Q: An arginine stands at one end of a largely hydrophobic helical face on the target, a DUF5069 domain-containing protein from Cystobacterineae. The binder is an antibody Fv.

Target: MAKTREQKLFGAAVLKTSFQLRGALDSPAFKGIYPGVLRDLGIEDSDVDAFIEANRDAVEKAARGQP

Starting design: VH: QVQLQQSGAELMKPGASVKISCKSTGYSITKLGMEWIKQRPGHGLEWIGEIYAGKGKINYNEKFKGKATFTADTSSNTAYMQLSSLTFEDSAVYYCAREDPEEGSRVLDYWGQGTSVTVSS VL: DIVMTQSPSSLSASLGGRVTITCKASQDLFYHLGWYQHRPGKGPRLLIHYTKFLEPGIPSRFSGGGSGRDYSFNISNLEPEDIATYYCLQYNGGYTFGGGTKLEIK

A model of the two together, with the target as the first chain:
């Protein structure tokens, strides 16, 4: 089965949050990969931000490498 | 011109302890995490743990707690790993490696040349 | 612990050819995966970080991709200097290496 929209948003949210927690949203690495991830998933950055706000605990736990 | 220079090969007896050094040139070990990795023949690479000398933080892979101890001497820009109670399974090449200085990166961008430890009776 | 399964364990290919190496993780890595080249007698060399981002000085004939639990690494236009063992490394929780792929050029 193809990934659901929620699964797509979760993956992008975790990626963005991992850089945010390290103070690295302006880094060349983030700028070099995040836009492509959004394009490949067919989602918008604003949707990712809304998902992060709504699911902060789960997203931050995954971004820290916690089960 | 970052360089991580490790101490030379060690021939050790079971039960002994050994201390491996990793001297950094080209950057300060207080700025980035330093990682330690074990390579046994036929077993690939295993992460032992890390030291953030500038933050005073050390994380060990649970598998190596009690076996490995990390220290650092910031005045000589040198990280150390001590292996205690050596057994034949500790025979390996040990590497130090640093975290990428790119903001937020945890990838290991420079590695030392390796230190061979051989434990034999 | 995140388990990394790398395949194949060895490869033989022709000069100028192309090879593909894969790593599968036991859980999502969220793009936190790098690729290393390890030549005998030297420390490993970082080629690619965050799945597809080439390190400075690494030729574009090296490439990476993937997402979730499934990641791939490609070398095109193989050269003699590419004889090495290649490893993936996950850094989404601790550090775990793949088992390695020994590349020989025929």
């Amino acid at each position: 089965m193809a990934k659901t929209r929620e699964q797509k948003l979760f993956g992008a949210a975790v990626l963005k949050t991992s850089f945010q927690l390290r103070g690295a949203l302006d880094s060349p690495a983030f700028k070099g990969i995040y836009p492509g991830v959004l394009r490949d998933l067919g989602i918008e950055d604003s949707d990712v931000d809304a998902f992060i706000e709504a699911n902060r605990d789960a997203v931050e736990k995954a971004a820290r490498g916690q089960p | 011109q970052v360089q991580l220079q490790q101490s030379g090969a060690e021939l050790m007896k079971p039960g002994a302890s050994v201390k491996i050094s990793c001297k950094s040139t080209g950057y300060s070990i207080t700025k980035l995490g330093m990682e330690w990795i074990k390579q046994r023949p036929g077993h690939g690479l295993e992460w032992i743990g890390e030291i953030y000398a500038g933050k005073g933080k050390i994380n060990y892979n649970e598998k190596f707690k009690g076996k490995a101890t990390f220290t650092a001497d910031t005045s000589s820009n040198t990280a150390y790993m001590q292996l205690s109670s050596l057994t034949f399974e500790d025979s390996a090449v040990y590497y130090c490696a640093r975290e990428d200085p790119e903001e937020g990166s945890r990838v290991l961008d420079y590695w030392g040349q390796g230190t061979s430890v051989t434990v034999s009776s | 612990d995140i388990v990394m399964t790398q395949s194949p364990s060895s490869l033989s290919a022709s000069l100028g050819g192309r090879v593909t190496i894969t790593c599968k993780a036991s859980q999502d890595l969220f793009y936190h995966l790098g690729w290393y080249q390890h030549r005998p007698g030297k420390g490993p060399r970082l080629l690619i970080h965050y799945t597809k981002f080439l390190e400075p000085g690494i030729p574009s004939r090296f490439s990476g991709g993937g997402s979730g639990r499934d990641y791939s690494f490609n070398i095109s236009n193989l050269e003699p200097e590419d004889i090495a063992t290649y490893y993936c490394l996950q850094y989404n929780g601790g550090y775990t290496f793949g088992g390695g792929t020994k590349l020989e050029i025929k």

How should the outcomes be read?

A: All structures and binding outcomes here are model outputs, not measurements. Numbering is sequential along each chain. Binder residues are marked heavy or light, and the rest, like that arginine, Arg22, are the target's. The baseline is the best design so far.

Q: Is light F30Y+H32M+N92H+G93V likely to harm binding?

A: No, it is predicted to help greatly, and it becomes the baseline. In CDR-L1, light Tyr30 keeps the phenylalanine's contacts with Phe10, Gly11, Val14 and Ala62, while light Met32 trades a hydrogen bond to Ser18 for packing against Leu15 and Ser18. In CDR-L3, previously almost uninvolved, light His92 hydrogen-bonds to the Ala62 backbone and light Val93 meets Gly65. Fuller coverage plausibly helps, but no single mutation can take the credit.

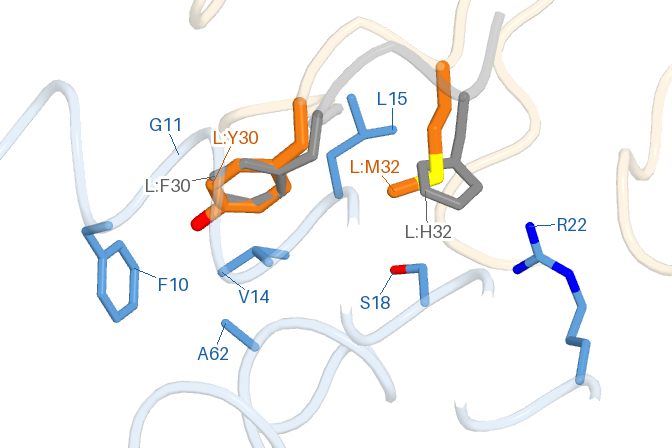
Light F30Y+H32M near target Phe10, Val14, Leu15 and Ser18, with old side chains gray, new ones orange and target residues blue. Each close-up shows one of several predicted models, with close polar atoms joined by dashes; a bond that most other predictions lack is treated as absent in the text.

Q: What happens to affinity with heavy G104A + light Y50H?

A: Predicted affinity falls, so the baseline stays. Heavy Ala104 in CDR-H3 keeps the backbone hydrogen bond to Arg22. In CDR-L2, light His50 retains Phe19 and Ile33 but loses Leu15, as does light Met32. A smaller, more polar ring may cover this hydrophobic patch less well.

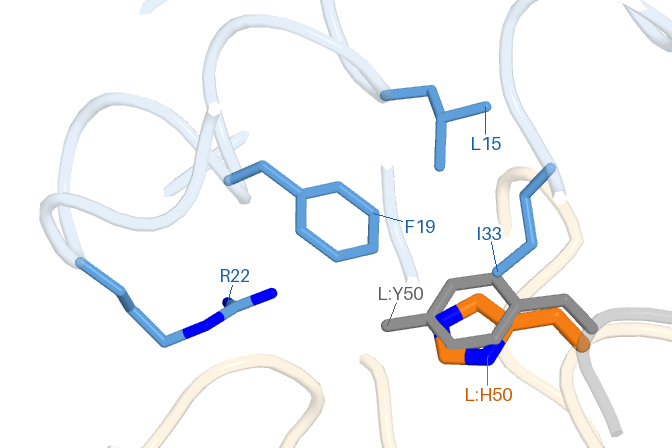
Light Y50H beside target Leu15, Phe19 and Ile33.

Q: Which binds more strongly, the baseline or heavy E103Y+R106G + light F53Y+H92Y?

A: The baseline, by prediction, so it stays. Heavy Tyr103 gains Phe19 and Ala29, and light Tyr53 adds Ala29, but the pose shifts. Heavy Gly106 gives up Arg22, and light Tyr92 leaves Ala62 for Gly11 and Val14. The hydrogen bonds to Arg22 and Ala62 both disappear, perhaps outweighing the new packing.

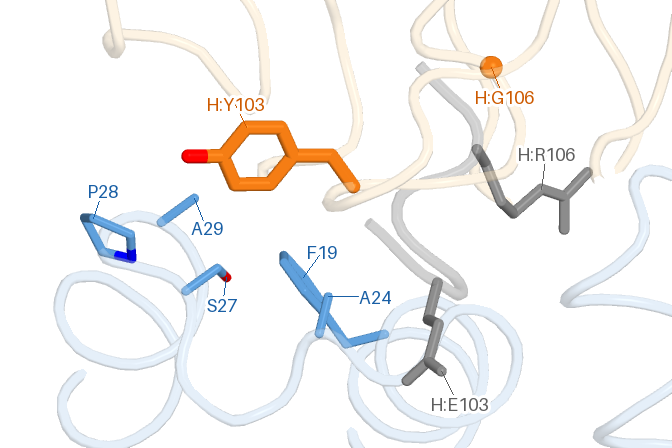
Heavy E103Y+R106G near target Phe19 and Ala29, with the old binder laid onto the new pose.

Q: Does heavy G104Q + light F53Y leave binding intact?

A: Yes, predicted binding improves, making this the baseline. Heavy Gln104 keeps the backbone bond to Arg22 and adds packing against Ala24 and Ser27, a loop that glycine had no side chain to reach. In CDR-L2, light Tyr53 still rests on Ile33 and now hydrogen-bonds to its backbone. Heavy Glu103 also gains a bond to the Ala29 backbone. Either mutation could be responsible.

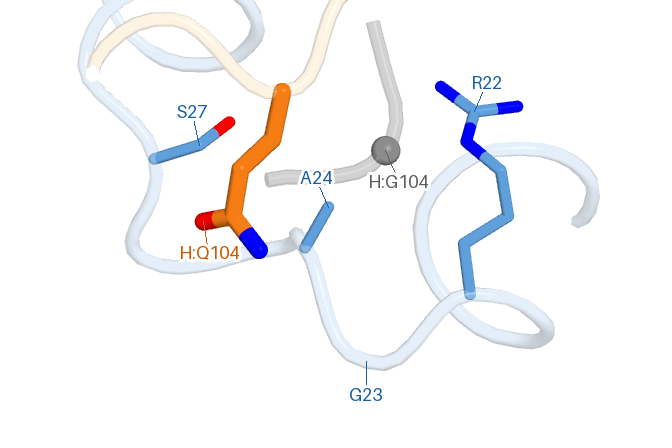
Heavy G104Q beside target Arg22, Ala24 and Ser27.

Q: How should heavy R106G + light T51I rank?

A: Below the baseline in predicted binding, so it is dropped. Removing heavy Arg106 from CDR-H3 takes a like charge away from Arg22, but also its packing there. Heavy Glu103 and Gln104 lose their hydrogen bonds, suggesting a disturbed loop. Light position 51 has no steady target contact with either side chain.

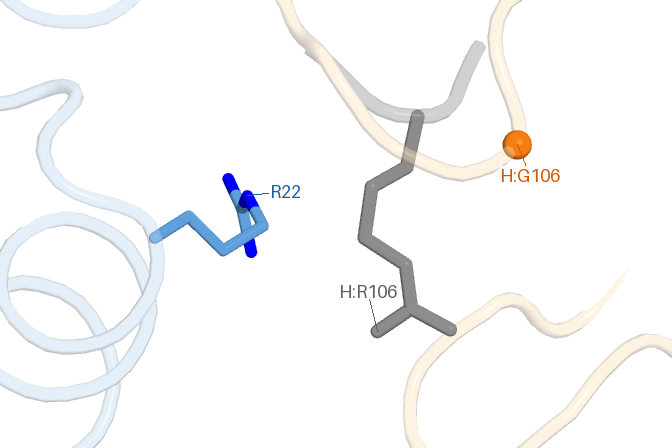
Heavy R106G beside target Arg22.

Q: How does light Y50F+Y53V alter the interaction?

A: It is predicted to be about unchanged, and the baseline stays. Light Phe50 keeps Leu15 and Phe19 and swaps Ile33 for Ala29, so the hydroxyl looks dispensable. Light Val53 exchanges its Ile33 contacts for Ala29 and Gly32. Light Lys52 loses a salt bridge to Asp40 but gains Ile33, so the trades may cancel.

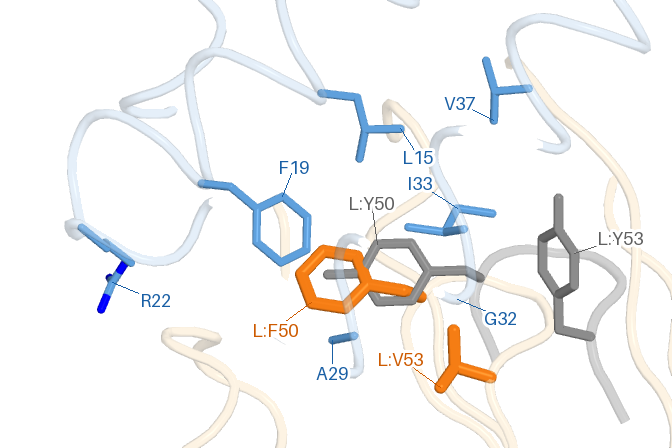
Light Y50F+Y53V among target Leu15, Phe19, Ala29, Gly32 and Ile33.

Q: Is heavy Q104L + light Y30P+Y31K+M32L likely to be harmful?

A: Yes, severely so in the prediction, and it is discarded. No reliable pose emerges, so new contacts cannot be read. The replaced residues had engaged the Arg22 loop, Phe10, Gly11, Val14, Leu15 and Val37. Swapping two CDR-L1 rings for proline and a charged lysine plausibly undermines that hydrophobic packing.

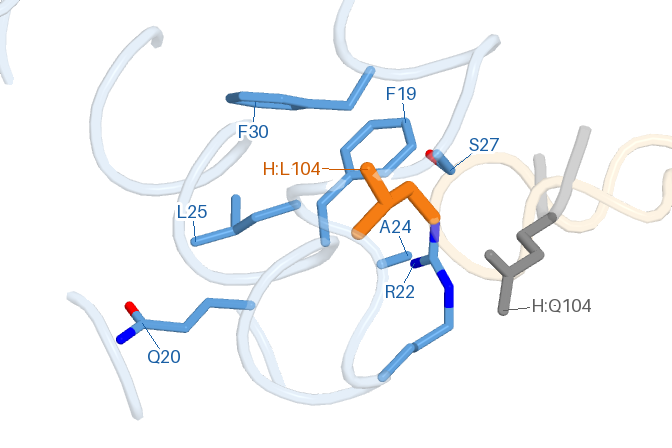
Heavy Q104L near target Arg22, Ala24 and Ser27, with the variant laid onto the earlier pose.

Q: What does heavy R106G+D109E do to affinity?

A: Predicted affinity rises, and this becomes the baseline. Heavy Gly106 only grazes Arg22, removing the meeting of positive charges, and this time heavy Gln104 keeps its hydrogen bond. Heavy position 109, also in CDR-H3, has no steady target contact before or after. Charge relief may help, but heavy R106G also appears in two weaker variants, so the contacts do not fully explain the gain.

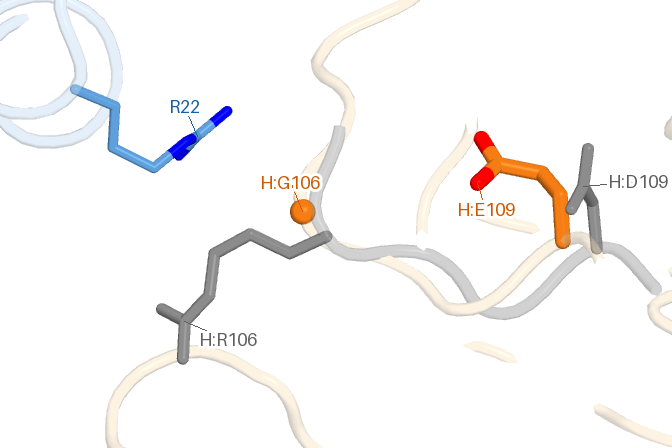
Heavy R106G+D109E with target Arg22.

Q: Which is stronger, the baseline or heavy E103H + light Y50Q?

A: The baseline is predicted to be far stronger and is kept. Heavy His103 lacks the glutamate's backbone bond with Ala29, and light Gln50 loses Leu15 and Phe19. The pose shifts, pulling light Tyr30 off Phe10 and Val14 and light Tyr31 off Val37. New salt bridges to Arg22 and Lys3 apparently cannot replace that packing.

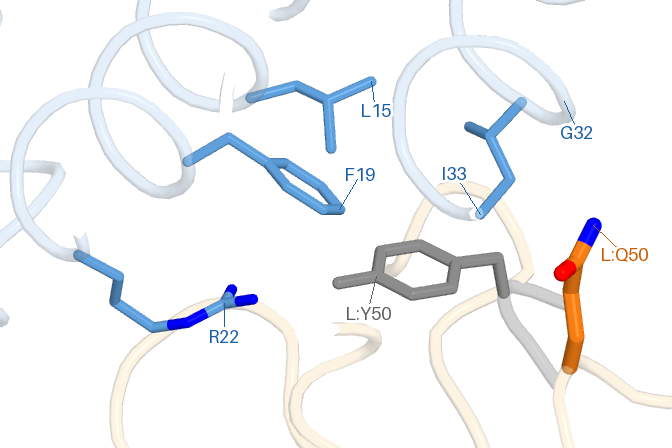
Light Y50Q near target Leu15, Phe19 and Ile33.

Q: Does binding survive heavy E103M+Q104G?

A: It is predicted to suffer badly, so the baseline holds. Heavy Met103 packs against Ala29 without the backbone bond, and heavy Gly104 loses Arg22, Ala24 and Ser27. Light Met32 also leaves Leu15 and Ser18, suggesting that CDR-H3 helps seat the light chain.

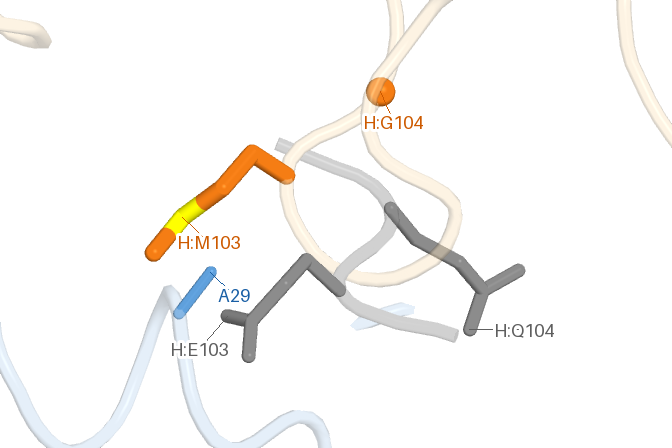
Heavy E103M+Q104G near target Ala29, with the old binder laid onto the new pose.

Q: Where does heavy S105W + light Y30I rank?

A: Far below the baseline in predicted binding, and it is set aside. In CDR-H3, heavy Trp105 reaches Ala29 and Ile33, where serine made only glancing contact. Light Ile30 gains Leu15 but loses Phe10 and Val14, while light Tyr31 and Met32 lose their packing. A branched side chain may be a poor substitute for a flat ring over Gly11.

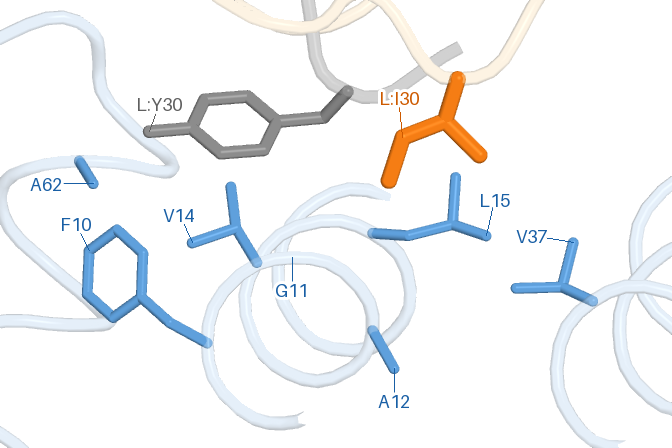
Light Y30I beside target Phe10, Gly11, Val14 and Leu15.

Q: How does heavy E103Y + light H49V change the interaction?

A: The modelled interaction is greatly diminished, so the baseline remains. Heavy Tyr103 packs against Ala29 and Ile33, but its backbone bond is gone and heavy Gln104 loses Arg22, Ala24 and Ser27. In the framework, light Val49 gives up the histidine's faint touch on Ile33. The new ring may displace CDR-H3.

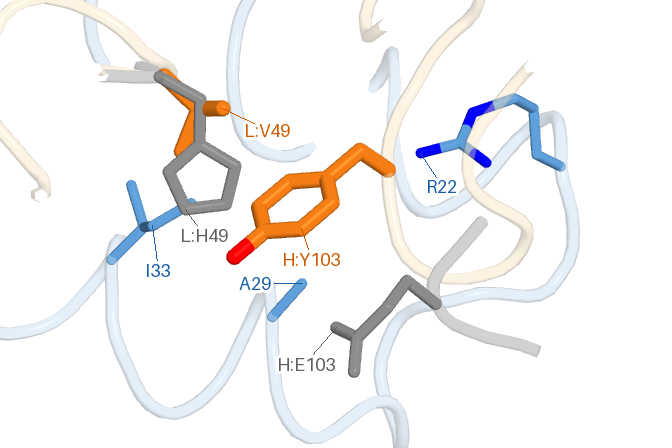
Heavy E103Y + light H49V near target Arg22, Ala29 and Ile33, with the old binder laid onto the new pose.

Q: Is heavy Q104G + light M32F likely to hurt binding?

A: Yes, it is predicted to, and it is not kept. Heavy Gly104 retains the Arg22 bond but loses Ala24 and Ser27. Light Phe32 adds Phe19 to the methionine's contacts, yet light Tyr31 loses Val37. Either loss could matter.

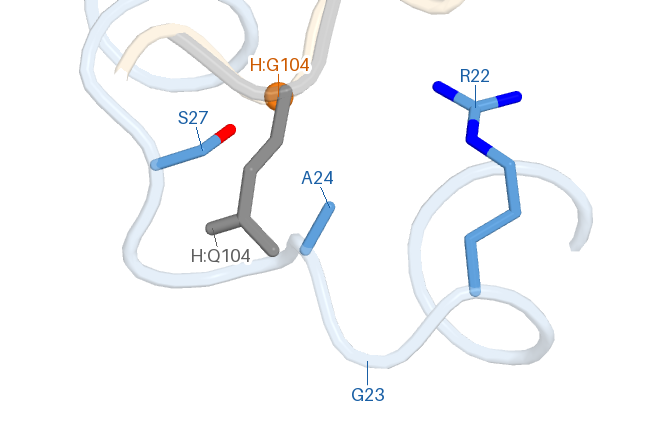
Heavy Q104G beside target Arg22, Ala24 and Ser27.

Q: What happens to affinity with light Y50D+H92T?

A: Predicted affinity falls sharply, leaving the baseline in place. Light Asp50 abandons Leu15 and Phe19, plausibly because a carboxylate suits that greasy surface poorly. Light Thr92 hydrogen-bonds to Ser18 instead of Ala62. The pose shifts, light Tyr30 loses Phe10 and Val14, and heavy Lys57 comes near the like-charged Arg64.

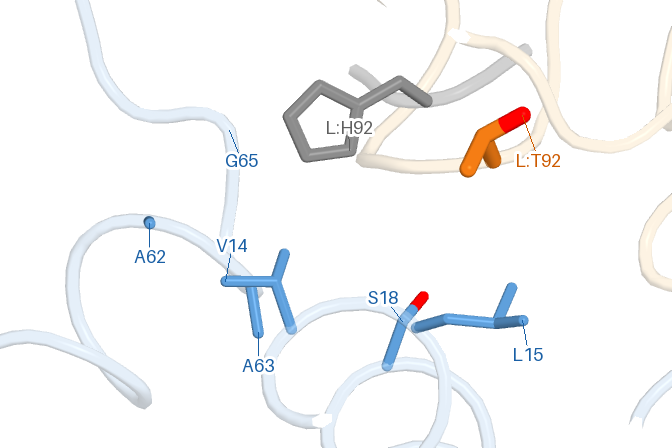
Light H92T near target Ser18 and Ala62.

Q: Which binds better, the baseline or heavy S105I + light Y31M?

A: The baseline, by a wide predicted margin, so it stays. Heavy Ile105 packs against Ala29, more than the serine did, but light Met31 loses the tyrosine's hold on Val37, and light Tyr50 moves from Phe19 to Val37. Losing the ring, adding bulk to CDR-H3, or both may be to blame.

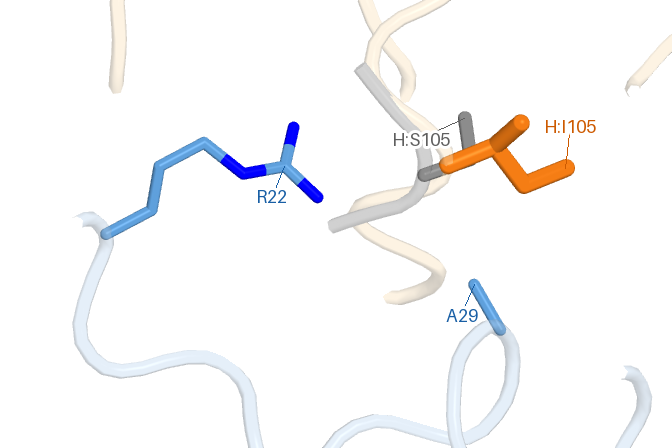
Heavy S105I near target Arg22 and Ala29.

Q: Which design is best overall?

A: The one carrying heavy G104Q+R106G+D109E and light F30Y+H32M+F53Y+N92H+G93V. It has a confidently modelled interface and is predicted to bind far better than the start.

Final design: VH: QVQLQQSGAELMKPGASVKISCKSTGYSITKLGMEWIKQRPGHGLEWIGEIYAGKGKINYNEKFKGKATFTADTSSNTAYMQLSSLTFEDSAVYYCAREDPEEQSGVLEYWGQGTSVTVSS VL: DIVMTQSPSSLSASLGGRVTITCKASQDLYYMLGWYQHRPGKGPRLLIHYTKYLEPGIPSRFSGGGSGRDYSFNISNLEPEDIATYYCLQYHVGYTFGGGTKLEIK

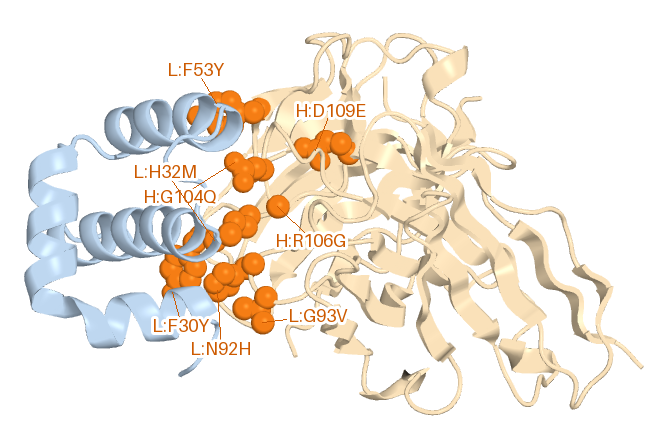
The final complex, with the target pale blue, the binder pale orange and side chains that differ from the start as orange spheres.

Q: What does this target want from a binder?

A: The predictions favor large, mostly aromatic side chains across its hydrophobic helices: light Tyr30 over Phe10, Gly11 and Val14, light Tyr31 on Val37, light Met32 on Leu15 and Ser18, tyrosine or phenylalanine at light 50 on Leu15 and Phe19, and light Tyr53 on Ile33.

Around that core, they favor polar anchors: light His92 to the Ala62 backbone, heavy Glu103 to Ala29, and heavy Gln104 bonding to Arg22 while reaching Ala24 and Ser27. Light Lys52 pairs with Asp40, though that bridge looks expendable.

They disfavor small polar or charged residues at light 50, losing the rings at light 30 and 31, and large hydrophobes at heavy 103 or 105, even when these add contacts. Since the mutations always come in groups, each preference is an inference.